User: The target is a HigA family addiction module antitoxin from an unclassified Terasakiella.

Target sequence: MTQDIIRREDLHKIDFSDICDGGTLVPVHPGEIILEDFLKPLDMTPYRLAKELHVPVNRMTAIVNGERAVTVDTGMRLSKFFGTTVEFWLRLQNAYDMSVTKVDLSKITPCNETAIQ

Starting minibinder: SKLKFGAEDIIELIENLEEFAKEEGNNLPERAYYKYQIKRLIESADGPIDKELKEKLDKIEESASNPEKTTKEFAETAIDLILSILAQLKKKQ

This is the structural model for those sequences.
Amino acid sequence: MTQDIIRREDLHKIDFSDICDGGTLVPVHPGEIILEDFLKPLDMTPYRLAKELHVPVNRMTAIVNGERAVTVDTGMRLSKFFGTTVEFWLRLQNAYDMSVTKVDLSKITPCNETAIQ
Amino acid sequence: SKLKFGAEDIIELIENLEEFAKEEGNNLPERAYYKYQIKRLIESADGPIDKELKEKLDKIEESASNPEKTTKEFAETAIDLILSILAQLKKKQ
């Protein structure tokens, strides 16, 4: 009988090498969210968005293609145009940055682990 | 068919969602981020989304943009969907 359900507590017991190819989960850039959640529902192009925000078209296309970050300046313009908070865009950018940033932390000792005896 | 990701990446995503489930307050941006991570996972799976997976994805879509839904509700639905995808892929082997 084949099991149709995988339970969370069993996850570490299962070999997934037969259904995973070992690639890397591609991080979500804010540009994808701009395209899919904002522009597509409005049938709007990145070109028109750039014009509405009064930013260079190449800035907007670079953001949408995941090549350029949403800065505070651009986030403020997006928030005004779409009616979000500025923090909405900046937190999306932060989530992306956290997912792609690699730092070697092995040589850093937490302050509270330097015991004073 | 195979997912285009490593198993450790998928497990890490589930662990991140479990920690996210504990958050309170306004986290709609992070919900949108996780929704698209899951959509990429679904796109890497070979084959069409059946009715059960579609219903779970619809719940994710609604909870990702609805501040009246809890972070825990979003995260648990997301984890359930990921586990369902894994189960379907294992069964097809």

All structures and binding effects here are computed predictions, not measurements.

The binder's loop residue Phe5 rests against target Thr24 and Leu25, and its backbone hydrogen-bonds to Asp21 and Gly22. Does F5Y improve, impair or maintain binding?

Model: It likely maintains binding. Tyr5 additionally touches target Gly23 and Val26 but loses the Gly22 bond, apparently an even trade. The starting design remains the baseline.

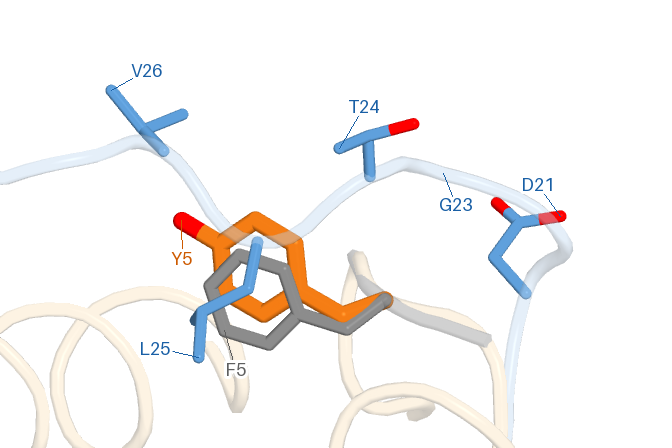
F5Y beside target Asp21 and Gly23 to Val26, with the old side chain gray, the new one orange and target residues blue. In every panel, a dashed line is a polar contact in that particular model; the text counts only contacts that most of the models share.

User: Tyr36, on the binder's second helix, touches target Val28, Ile33 and Glu36 and hydrogen-bonds to Asp37. What is your verdict on Y36F?

Model: Neutral; predicted binding is flat. Phe36 keeps the packing and reaches target Glu32 without bonding to Asp37, so the hydroxyl seems dispensable.

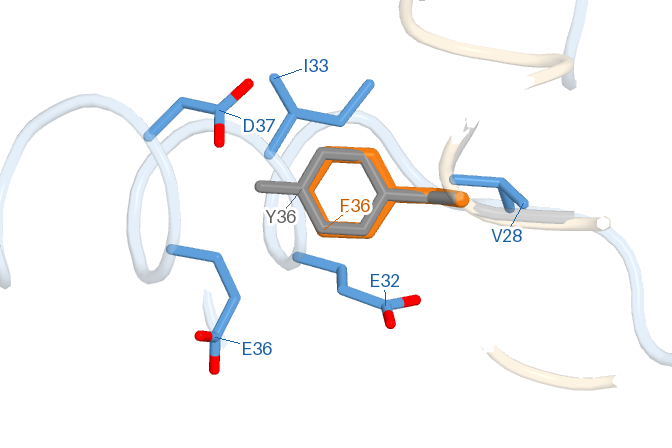
Y36F with target Val28, Glu32, Ile33, Glu36 and Asp37.

User: Lys2, in the binder's opening loop, leans on target Ile19. What is the net effect of K2L?

Model: No net effect is predicted. Leu2 only grazes Ile19, so its hydrophobic side chain probably finds little to bury.

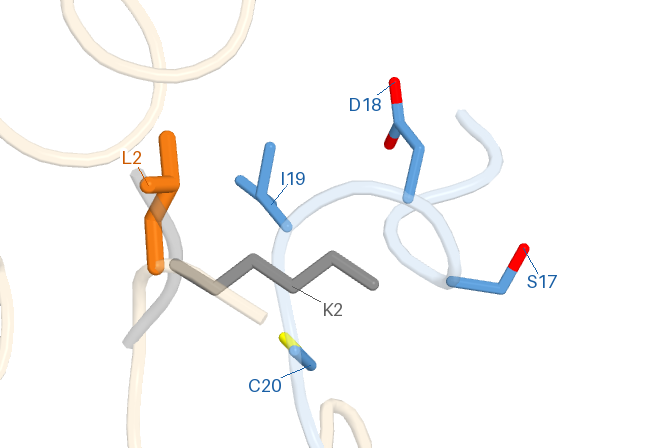
K2L near target Ser17 to Cys20.

User: Pro29, on the binder's second helix, nestles against target Phe88, Arg91 and Leu92. Does P29R outperform the baseline?

Model: No, it is predicted to underperform. The binder shifts, and Arg29 lies against target Phe38 and Phe82 instead. A long, positive side chain probably fits poorly in a largely hydrophobic patch beside target Arg91.

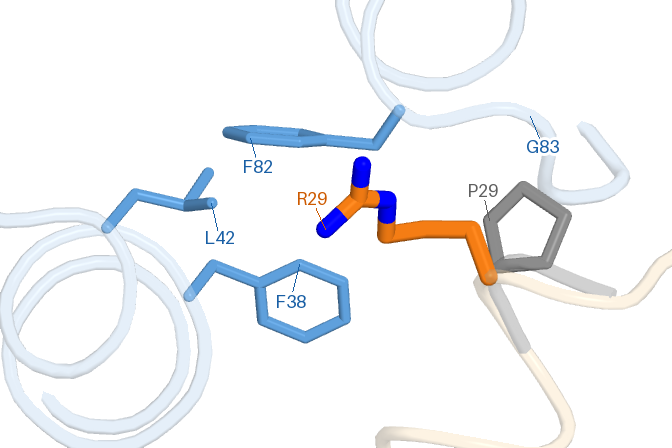
P29R near target Phe38 and Phe82, with the old binder laid onto the new pose.

User: Returning to binder Tyr36, with its ring packing and bond to target Asp37, does Y36N impair binding?

Model: No; modelled binding is left intact. Asn36 contacts only Asp37, still with a hydrogen bond, while contacts around binder Pro29 rearrange. The ring does not appear essential either.

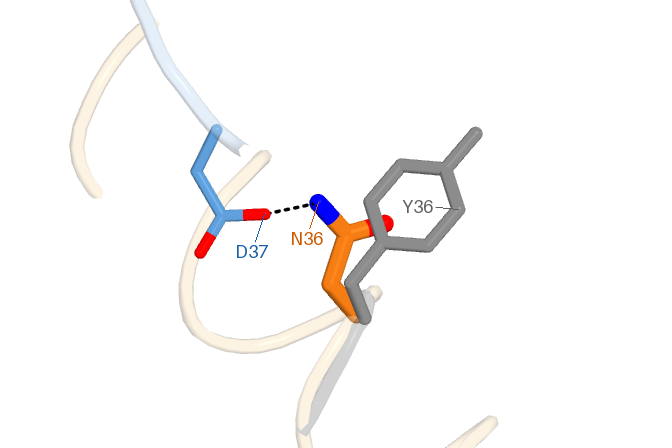
Y36N beside target Asp37, with the old binder laid onto the new pose.

User: That same tyrosine borders target Glu36 and Asp37. Estimate whether Y36R improves, impairs or maintains binding.

Model: It likely improves binding by a large margin, and this design becomes the baseline. Arg36 keeps the packing against target Val28, Ile33 and Glu36 and forms salt bridges with Glu32 and Asp37. Binder Lys39 also pairs with Asp37. Since tyrosine, phenylalanine and asparagine fare alike, the probable advantage is a positive charge within this acidic patch.

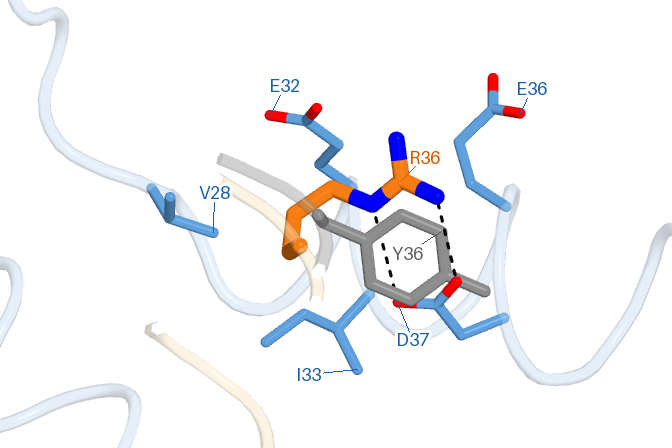
Y36R among target Val28, Glu32, Ile33, Glu36 and Asp37.

User: Glu15, on the binder's first helix, just brushes target Arg8. What verdict would you give E15D?

Model: Neutral; computed binding holds level. Asp15 forms a salt bridge with Arg8, but pairing charges may only repay the cost of taking them out of water.

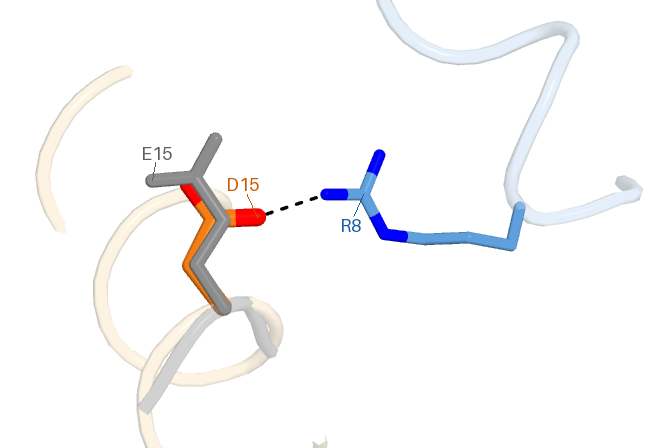
E15D next to target Arg8.

User: Arg40, on the binder's second helix, touches target Val26 and Val28, hydrogen-bonds to the Val26 and Pro27 backbone, and pairs with Glu32. What is the net effect of R40V?

Model: A net loss in predicted binding. Val40 scarcely reaches Glu32, and the salt bridge and backbone bonds vanish. Neighbouring binder residues rearrange their salt bridges, but seemingly cannot replace arginine's reach and hydrogen-bond donors.

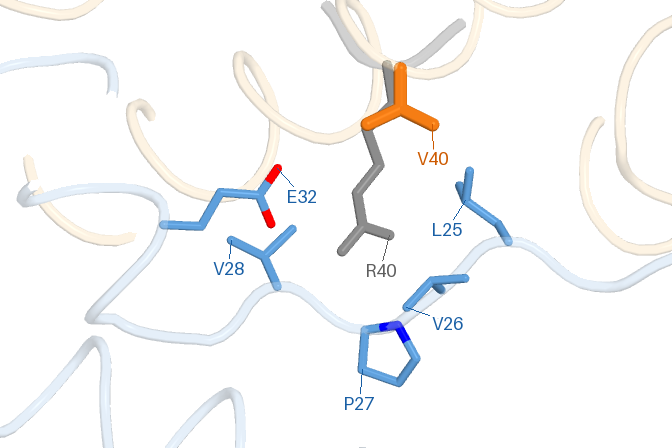
R40V with target Leu25 to Val28 and Glu32.

User: The binder's loop residue Leu3 makes backbone hydrogen bonds with target Ile19 and Asp21. Does L3I beat the baseline?

Model: No, they are expected to perform alike. Ile3 retains both bonds and touches target Cys20, suggesting that a similarly sized hydrophobic residue serves equally well.

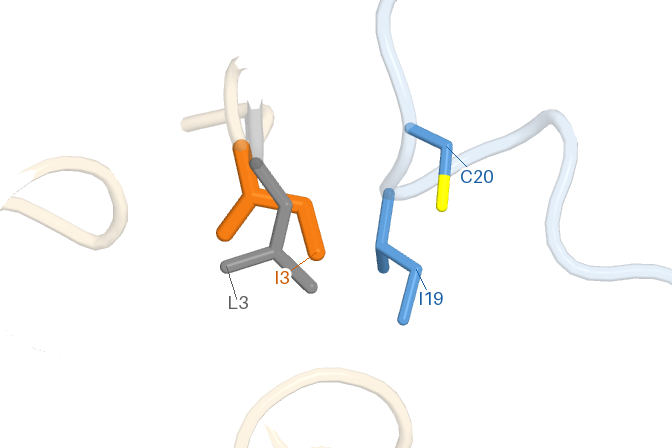
L3I beside target Ile19 and Cys20.

User: Thr71, on the binder's fourth helix, has no consistent contact with the target. Does T71S impair binding?

Model: No; predicted binding is preserved. Ser71 makes no lasting contact either, which probably explains why the change matters little.

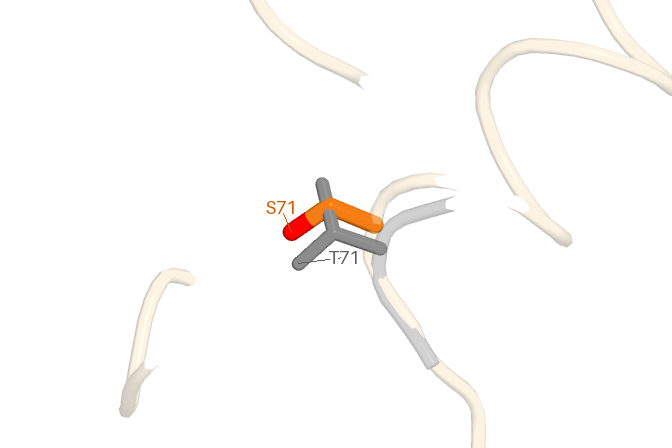
T71S, with no target residue close enough to draw.

User: Binder Glu15 lies at the edge of target Arg8's reach. Would E15L improve, impair or maintain binding?

Model: It likely maintains binding. Leu15 also only skims Arg8, and binder Ile14 loses its contact there. With glutamate, aspartate and leucine comparable, position 15 appears to contribute little.

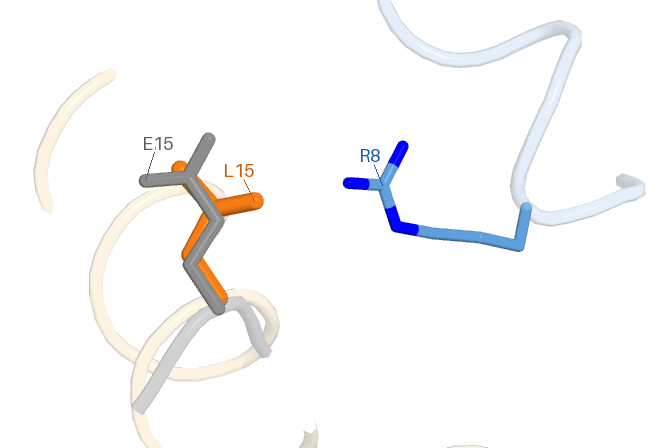
E15L near target Arg8.

User: Ala87, on the binder's fourth helix, touches target Ile6 in the baseline. How would you judge A87L?

Model: Neutral; modelled binding is flat. Leu87 spreads across target Asp4, Ile5 and Ile6, while binder Leu83 loses contact with target Arg8, perhaps cancelling any benefit.

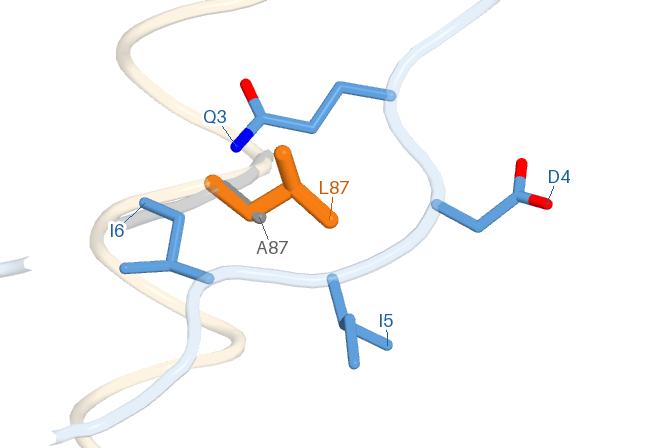
A87L alongside target Gln3 to Ile6.

User: Binder Leu3 holds target Ile19 and Asp21 through its backbone. What net effect does L3A have?

Model: A net loss in computed binding. Ala3 keeps both bonds and its neighbours even gain contacts, so the contacts do not explain the result. Because isoleucine is tolerated, side-chain bulk may help support this loop.

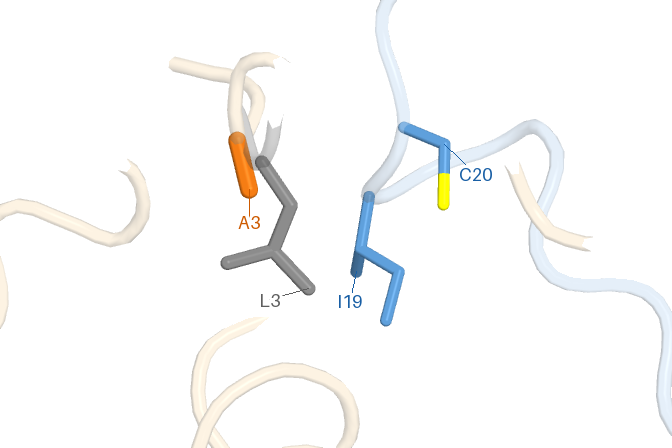
L3A next to target Ile19 and Cys20.

User: Gln37, on the binder's second helix, sits against target Leu25 and Val28 and hydrogen-bonds to the Val26 backbone. Does Q37Y outperform the baseline?

Model: No, the predictions are alike. Tyr37 adds contact with target Pro27 and bonds to the Val28 backbone instead, apparently swapping one workable arrangement for another. The baseline still carries only Y36R.

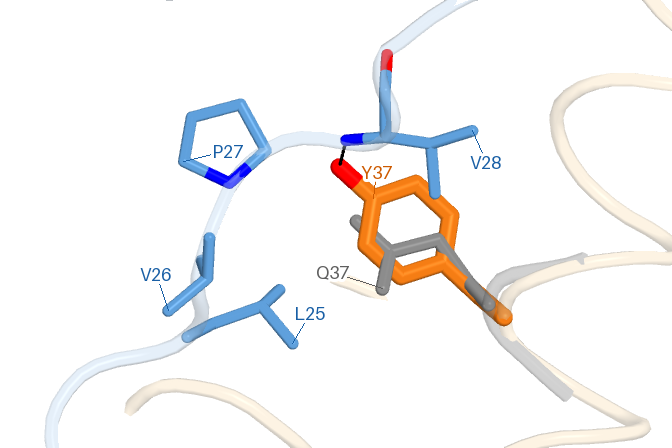
Q37Y with target Leu25 to Val28.

User: In the baseline, binder Lys2 touches target Asp18 and Ile19. Does K2R impair binding?

Model: No, it improves predicted binding and joins Y36R in the baseline. Arg2 stays against target Ile19, hydrogen-bonds to the backbone of Ser17, Asp18 and Cys20, and forms a salt bridge with Asp21. Its guanidinium group can engage several oxygens at once, probably suiting this acidic loop better than lysine or leucine does.

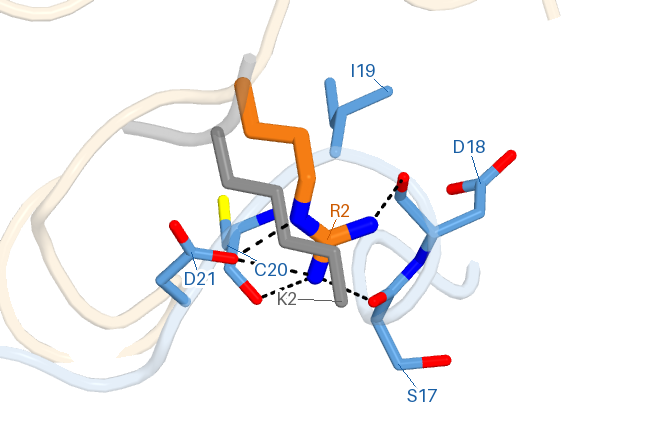
K2R beside target Ser17 to Asp21.

User: Ile11, on the binder's first helix, makes only glancing contact with target Leu11. Estimate whether I11V improves, impairs or maintains binding.

Model: It likely impairs binding, so Ile11 stays. Val11 has no lasting target contact. Binder Lys4 and Phe5 lose contacts around target Gly23 and Thr24, although others form elsewhere. Isoleucine's extra methyl group may help position the opening loop, but that is a tentative explanation.

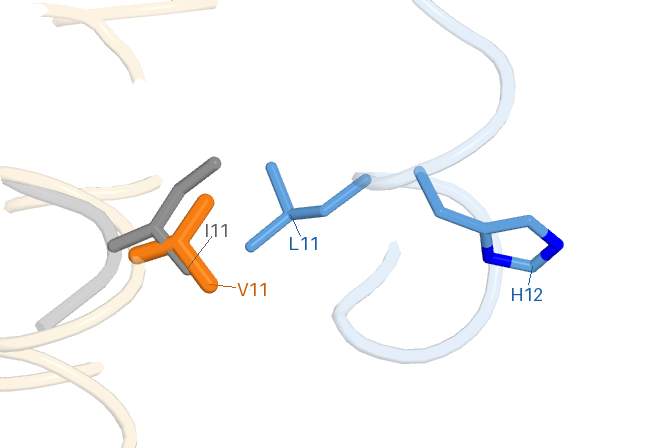
I11V near target Leu11 and His12.

User: Which design is best overall?

Model: K2R+Y36R, which is predicted to bind far better than the start, with a confidently modelled interface.

Final sequence: SRLKFGAEDIIELIENLEEFAKEEGNNLPERAYYKRQIKRLIESADGPIDKELKEKLDKIEESASNPEKTTKEFAETAIDLILSILAQLKKKQ

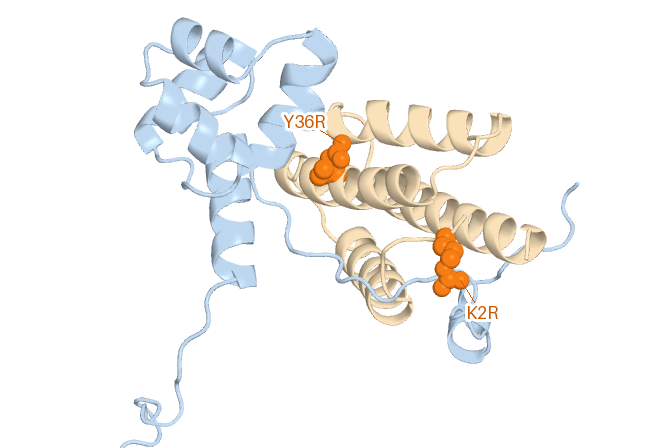
The final complex, with the target pale blue, the binder pale orange and the K2R+Y36R side chains as orange spheres.

User: What does this target want from a binder?

Model: The predictions favor arginine where it can meet several acidic groups or backbone oxygens together: at binder position 2 for the target's Ser17 to Asp21 loop, at 36 for Glu32 and Asp37, and at 40 for Glu32 and the Val26 backbone.

They also favor keeping the binder's compact Pro29 against target Phe88 and Leu92, leucine or isoleucine at position 3, and isoleucine at 11. Binder positions 5 and 37 cover target Leu25, and each accepts tyrosine without gain, while 15, 71 and 87 tolerate the changes tried. Binder Glu18, Glu30 and Lys90 form modelled salt bridges with target Arg8, Arg91 and Asp18, respectively, though no design tests their importance.

The changes to avoid are arginine at 29, valine at 40 or 11, and alanine at 3. Extra packing or a lone added salt bridge does not reliably improve predicted binding.